# Minibinder edits against Ribonuclease 3

The target is Ribonuclease 3 from Verrucomicrobiales.

Target sequence: MTIEERLGYHFKDPSLLEVALSHPSLSSEIRPAPRDNQRLEFLGDAVLELAVTDYLYQSHPDFQEGVLTKLRSSVVSKPALATTAVRLEIGKELKMSNGEEGSGGRMRASNLADAMESLFGAIYLDAGFTAAREIILRILEPEFEQLDPDTTQGNSKGELQEILQKLSPESPDYNITSEEGPPHSRTFVASVNWMNEELGTGEGPSKKSAETAAATKALQLKLWEKKSS

Starting binder: MEELKKKLLEKKEEVKKILEENGLSVEYESDDTKDGDAMMIMRVPGTDDYVVIFVEYKDEDSGEFKVEVRKVRPISR

In silico complex, binder last:
């Protein structure tokens, strides 16, 4: 697979891709110094942050800022971006000095993370923000699928279970009732059921976040209270 | 500064030994200590899976380390 196939994007201006993959160490070996990826990294950091922030904000209207911030950092952090670069096999595409390569530069976390941001910056310049946002979210889909808002902050599932356990030994049961959208923008819908009654539904970008939203909705509706008459 | 980098590298080697004793092998290793962290990539034997291990200071004052582990499969596989 080519790098463009692995990214899911074909550059109209291939020089943007070339610059995004050019490590600053090249200036020690090539005269005149070629353009490197540092300016694209600067731009790509903002593009990435906006794309992810916008997605999380729209997908979780009931989450507090602190939860959104923690979810965002788990996807755009240095370890997360380096992991994404390993999955996309970016290290072998980097251009760098012999010295940088000899010291392990192709698999250095900072080089990998910088390259991801530089690629996102390059895609933005080539295609605009709407296209870059869509490509970024598709690339980061595996990271979004692993998010668990309950382990990050908030514990709506735990709170719901504690309340319901006061009324019955039965625990709530969660089901994914639909899954829609393209692979990089999938929306899951979950329901939470208790004693054969649906207490709430919710949606999110992952099965776990949809279940948490369903629990949150159940806590708002409090249908177990309406049936105590 | 130099003492903190030494402790970081010692923690990385400690984690590496534990994982190697449990059947993982280091395929790639970097010493990116300028940012106060280190990364290892280990292959899961008999599979196409990799484990990315990230070691960083949790708090410089306490000397505690945070170890993050992320599983990844290269897209070509």

All structures and binding outcomes here are computed predictions, not experimental measurements.

## 1. Mutant F54L, R70N

F54L with R70N leaves predicted binding about the same. Leu54, on binder strand 3, keeps target Pro79 but loses Ala109. On strand 4, Arg70 lay against target Pro79, Ala80 and Thr83, hydrogen-bonded to the Ser74 backbone and formed a salt bridge with Glu143; the shorter Asn70 reaches only Thr83. The pose shifts, and the contacts do not explain why these losses cost so little.

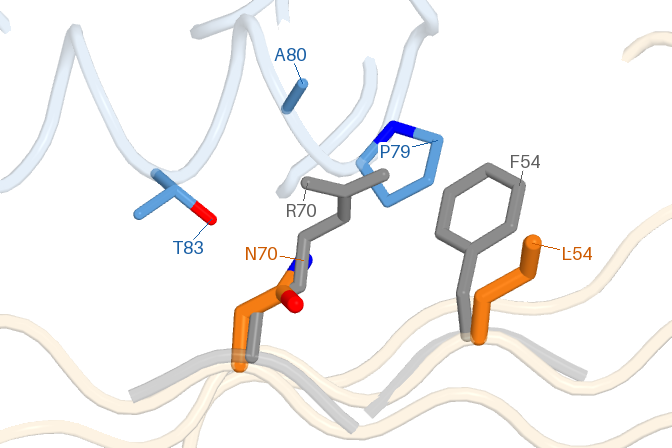
R70N and F54L near target Pro79, Ala80 and Thr83, with old side chains gray, new ones orange and target residues blue. These views use one predicted model apiece and draw its polar contacts as dashes; only those that persist from model to model count as bonds in the text.

## 2. Mutant V72D

V72D is predicted to be damaging. Val72, on binder strand 4, rests against target Thr83, Val86 and Arg87. Aspartate gains a salt bridge with Arg87 but loses Val86, suggesting that nonpolar packing matters more here than charge pairing.

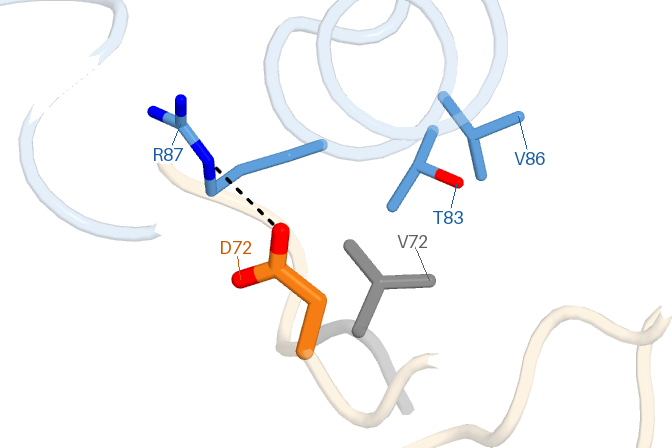
V72D beside target Thr83, Val86 and Arg87.

## 3. Mutant R70W, S76R

With R70W and S76R, predicted binding is weaker. Trp70 touches target Glu143 but cannot form arginine's salt bridge. In the binder's C-terminal tail, Arg76 gives up serine's hydrogen bonds to target Glu89. The pose moves, and the backbone hydrogen bond between binder Ile75 and target Arg87 breaks. Either edit could be responsible.

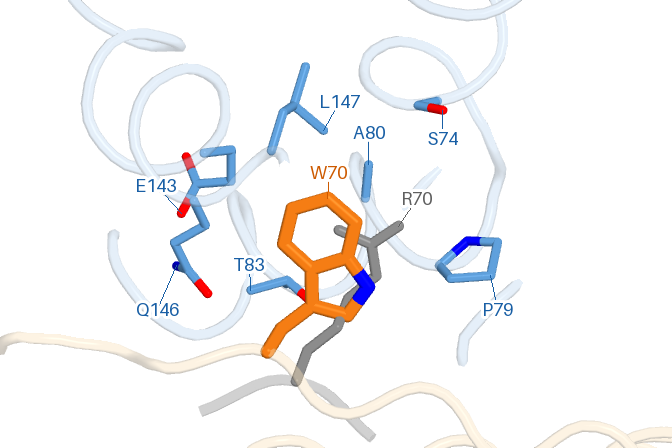
R70W among target Ala80, Thr83, Glu143 and Gln146.

## 4. Mutant E68A

E68A is predicted to be tolerated, with no clear gain. Glu68, on binder strand 4, only grazes target Pro79, so little seems to be lost when alanine makes no lasting contact. The incumbent is unchanged.

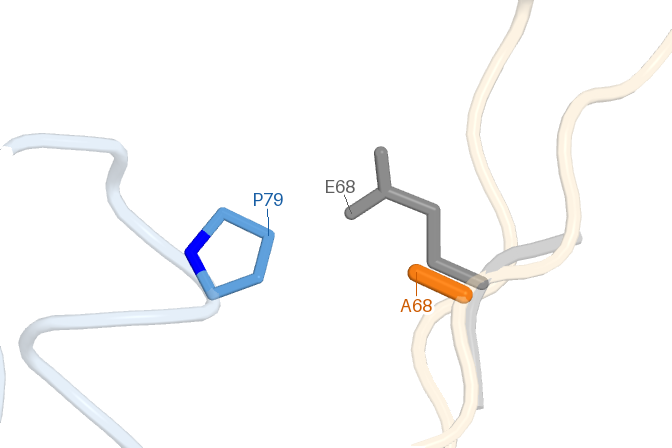
E68A near target Pro79.

## 5. Mutant I41F, V72Q

Predicted binding is much weaker with I41F and V72Q. Phe41, on binder strand 2, meets target Val86 and Met107 as isoleucine did. Polar Gln72 leaves target Val86 and Arg87 and hydrogen-bonds to Glu143, while the binder's tail loses backbone hydrogen bonds to Arg87 and Glu89. That loosening may explain the drop, though the edits cannot be separated.

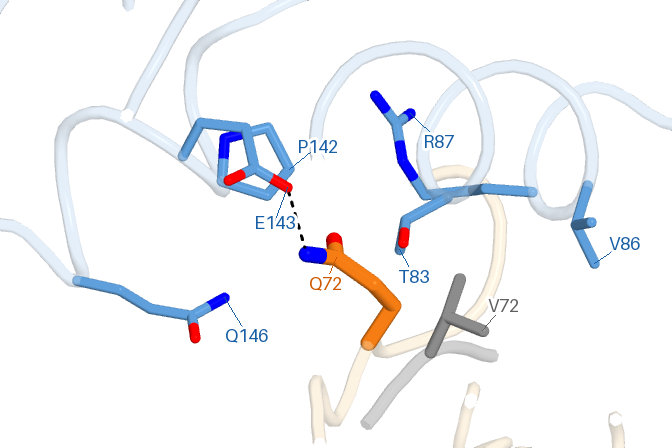
V72Q with target Thr83, Val86, Arg87 and Glu143.

## 6. Mutant D35Y, I75S

D35Y and I75S together are predicted to be damaging. In a binder loop, Tyr35 trades aspartate's salt bridge with target Lys78 for contact with Ser110. Ser75 still hydrogen-bonds to target Arg87 but is too small to cover Arg6 and Leu88 as isoleucine does. Both losses plausibly contribute.

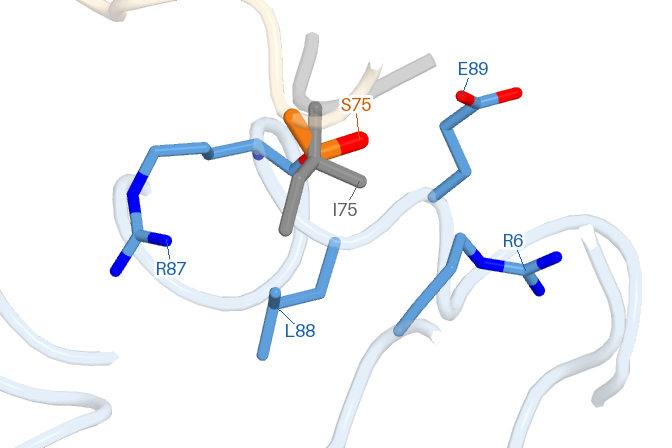
I75S beside target Arg6, Arg87 and Leu88.

## 7. Mutant V52F

V52F weakens predicted binding. Val52, on binder strand 3, just brushes target Thr83 and Val86, whereas phenylalanine presses against both and against Ala82. Binder Asp32 meanwhile loses its packing against target Arg108, so the ring may wedge the sheet away from its preferred fit.

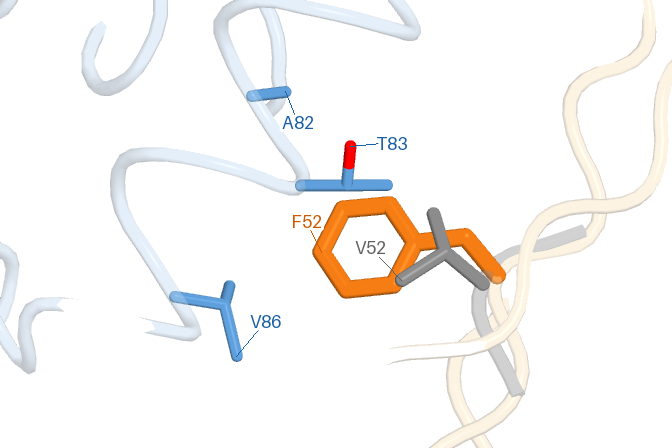
V52F against target Ala82, Thr83 and Val86.

## 8. Mutant V72I, I75V

Predicted binding is weaker for V72I with I75V. Binder Ile72 retains target Val86 and Arg87 but loses Thr83, and binder Ile41 loses Met107. Val75 keeps all of isoleucine's partners, perhaps less snugly. These small differences give no clear explanation.

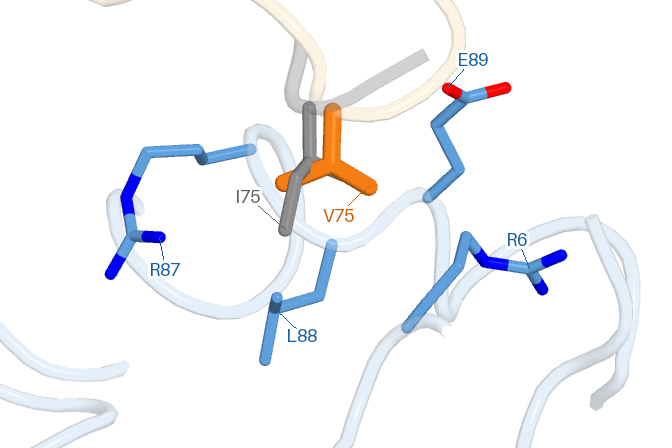
I75V beside target Arg6, Arg87 and Leu88.

## 9. Mutant P74E

P74E is predicted to be damaging. Pro74, in the binder's tail, lies against target Glu89; glutamate finds no stable partner. Neighbouring Ile75 loses target Arg6 and its backbone bond to Arg87. Proline's rigidity probably positions the tail, and a negative charge may also be repelled by Glu89.

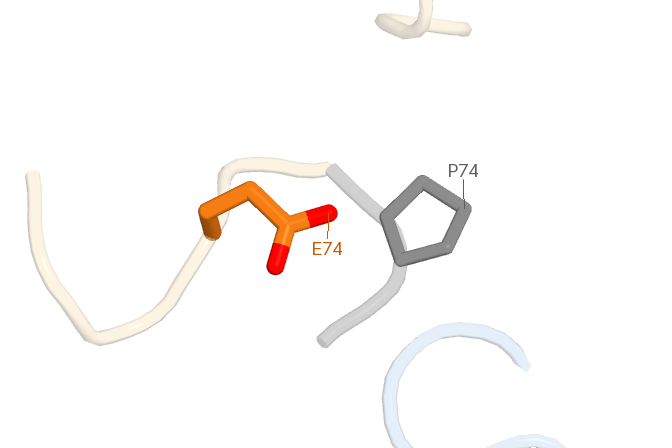
P74E, with no target residue close enough to be drawn.

## 10. Mutant S30V

S30V makes no appreciable difference to predicted binding and is not kept. On binder strand 1, valine sits against target Arg108 just as serine does, suggesting that the hydroxyl is dispensable.

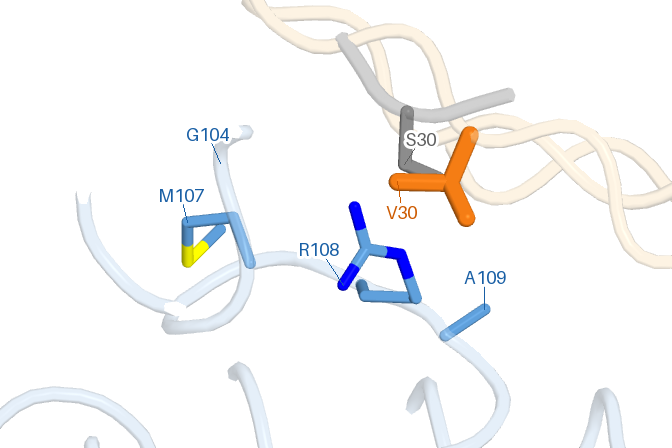
S30V near target Gly104, Met107 and Arg108.

## 11. Mutant V52Y, F54L, R70E

V52Y, F54L and R70E together make predicted binding far weaker. No reliable pose emerges, so the new contacts are unknown. Judging from the incumbent, binder Tyr52 could crowd the target helix, Leu54 offers less surface, and Glu70 could repel target Glu143.

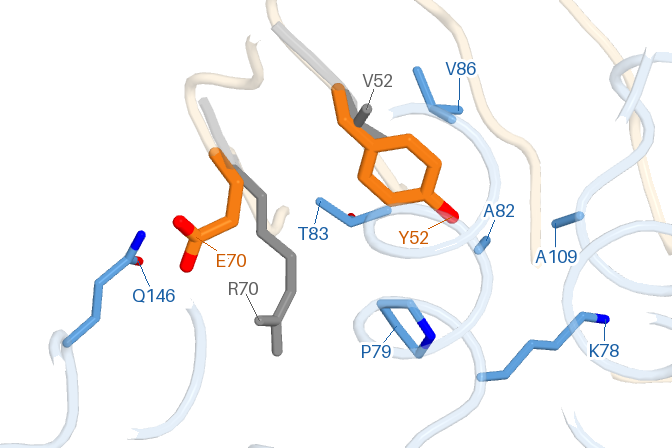
R70E and V52Y laid onto the incumbent's pose, near target Pro79, Thr83 and Val86.

## 12. Mutant S30A, P74E

Combining S30A with P74E is predicted to be damaging. Binder Ala30 preserves the contact with target Arg108. Glu74 again loses target Glu89, the pose shifts, and the tail's backbone bonds to Arg87 and Glu89 disappear. P74E is the likelier cause, since it weakens predicted binding on its own.

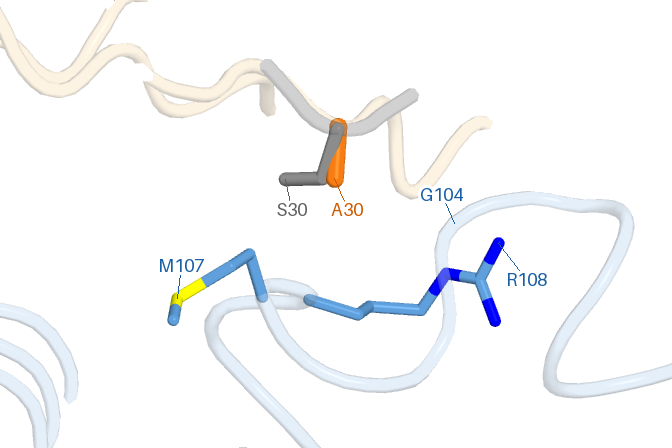
S30A near target Gly104, Met107 and Arg108.

## 13. Mutant K34E, I41V, V69M

K34E, I41V and V69M together give stronger predicted binding, and this mutant becomes the incumbent. Binder positions 34 (loop) and 69 (strand 4) have no persistent target contact before or after. The smaller Val41 keeps target Val86 and releases Met107, while the backbone of binder Asp31 gains a hydrogen bond to target Arg108. Strand 1 may be settling more favorably, but no single edit can be credited.

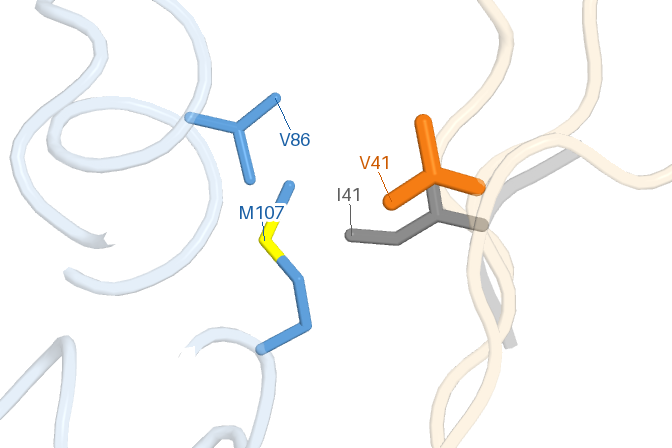
I41V with target Val86 and Met107.

## 14. Mutant Y28G

Y28G is predicted to be advantageous and is carried forward. Tyr28, on binder strand 1, leaned on target Met107, which glycine scarcely reaches. Binder Asp31 swaps its backbone bond to target Arg108 for one to Ser103, and binder Met39 gains Leu112, although Ser30 loses a hydrogen bond to target Met107 and Asp32 a salt bridge to target Lys78. Removing the ring may let the strand fit the target loop better.

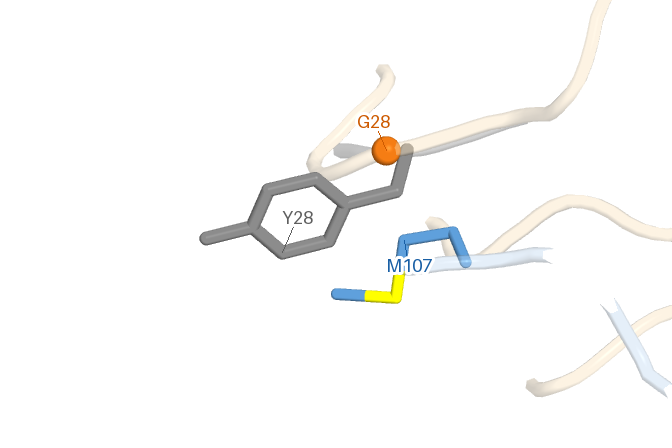
Y28G beside target Met107.

## 15. Mutant V51L

Predicted binding is essentially unchanged by V51L, so the incumbent stays. Neither side chain at this position on binder strand 3 holds a contact with the target, and the minor rearrangements elsewhere appear to balance out.

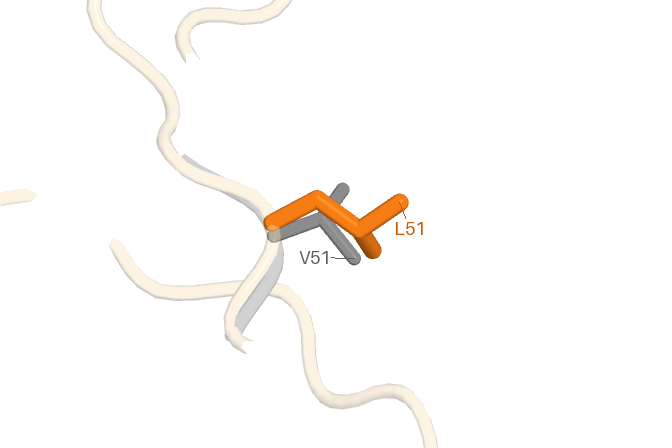
V51L, with no target residue near enough to be shown.

## 16. Mutant S30G, V72I

S30G with V72I is predicted to be tolerated and does not displace the incumbent. Binder Gly30 only skims target Gly104 and Arg108, where serine made firmer contact, and Asp31 moves its backbone bond from target Ser103 back to Arg108. Binder Ile72 exchanges target Thr83 for Val86. The edits may each be neutral or may offset one another.

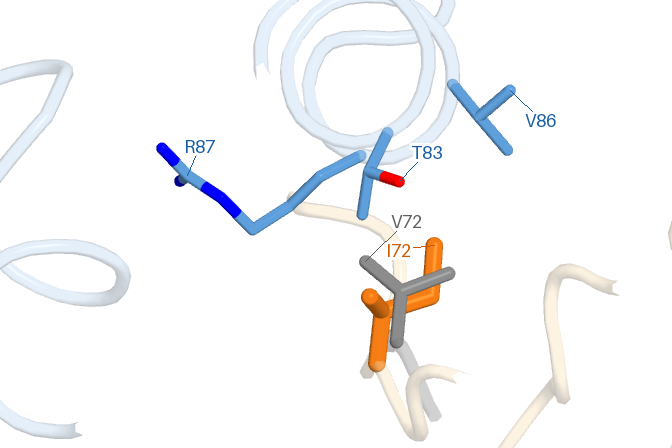
V72I against target Thr83, Val86 and Arg87.

## 17. Mutant S30G, D37M

Predicted binding is stronger with S30G and D37M, and both are kept. In a shifted pose, binder Gly30 forms a backbone-to-backbone hydrogen bond with target Met107. Binder Asp31 leaves target Ser103 for Arg108, and Asp32 bonds to the backbone of Ala109 and Ser110. On strand 2, Met37 replaces aspartate's salt bridge to target Lys78 with packing against Lys78 and Pro79. The flexible nonpolar chain and the closer strand pairing may cooperate; neither edit is tested alone.

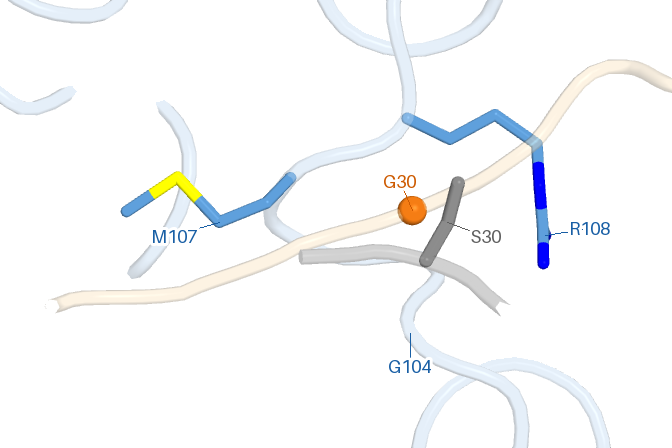
S30G beside target Gly104, Met107 and Arg108.

## The resulting design

Mutant 17 is the best overall, carrying Y28G, S30G, K34E, D37M, I41V and V69M. Its predicted binding is far stronger than the starting binder's, and its interface is modelled with confidence.

Final binder: MEELKKKLLEKKEEVKKILEENGLSVEGEGDDTEDGMAMMVMRVPGTDDYVVIFVEYKDEDSGEFKVEMRKVRPISR

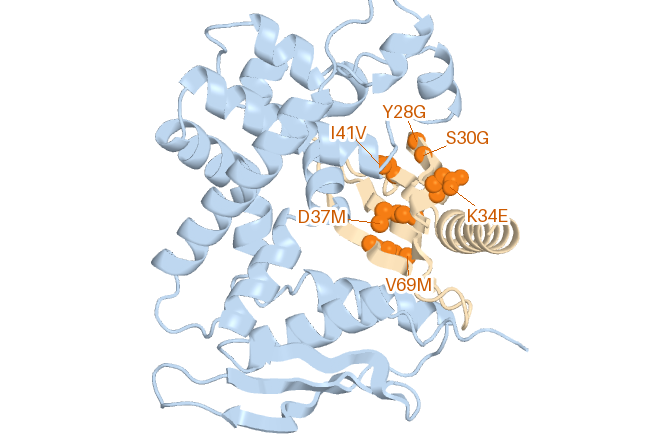
The final complex, with the target pale blue, the binder pale orange and side chains that differ from the start as orange spheres.

## What the predictions favor

Along the target stretch from Met107 to Ser110, the predictions favor a close-lying binder strand: glycine at 28 and 30, backbone hydrogen bonds from 30 and 31, and Asp32 as a hydrogen-bonding anchor.

Over the target surface formed by Pro79, Thr83, Val86, Ala109 and Leu112, they favor nonpolar binder residues: Met37, Met39 and Phe54, with compact valines at 41, 52 and 72. Binder Asp35 and Arg70 pair with target Lys78 and Glu143, although Arg70 appears replaceable, given the tolerated R70N and F54L pair. In the tail, rigid Pro74, hydrophobic Ile75 and hydrogen-bonding Ser76 hold the target around Arg87 to Glu89.

The predictions argue against an aromatic ring at binder position 52 and acidic residues at 72 or 74. Less certainly, since they appear only in combinations, tryptophan or glutamate at 70, glutamine at 72, smaller side chains at 75 and arginine at 76 are also best avoided.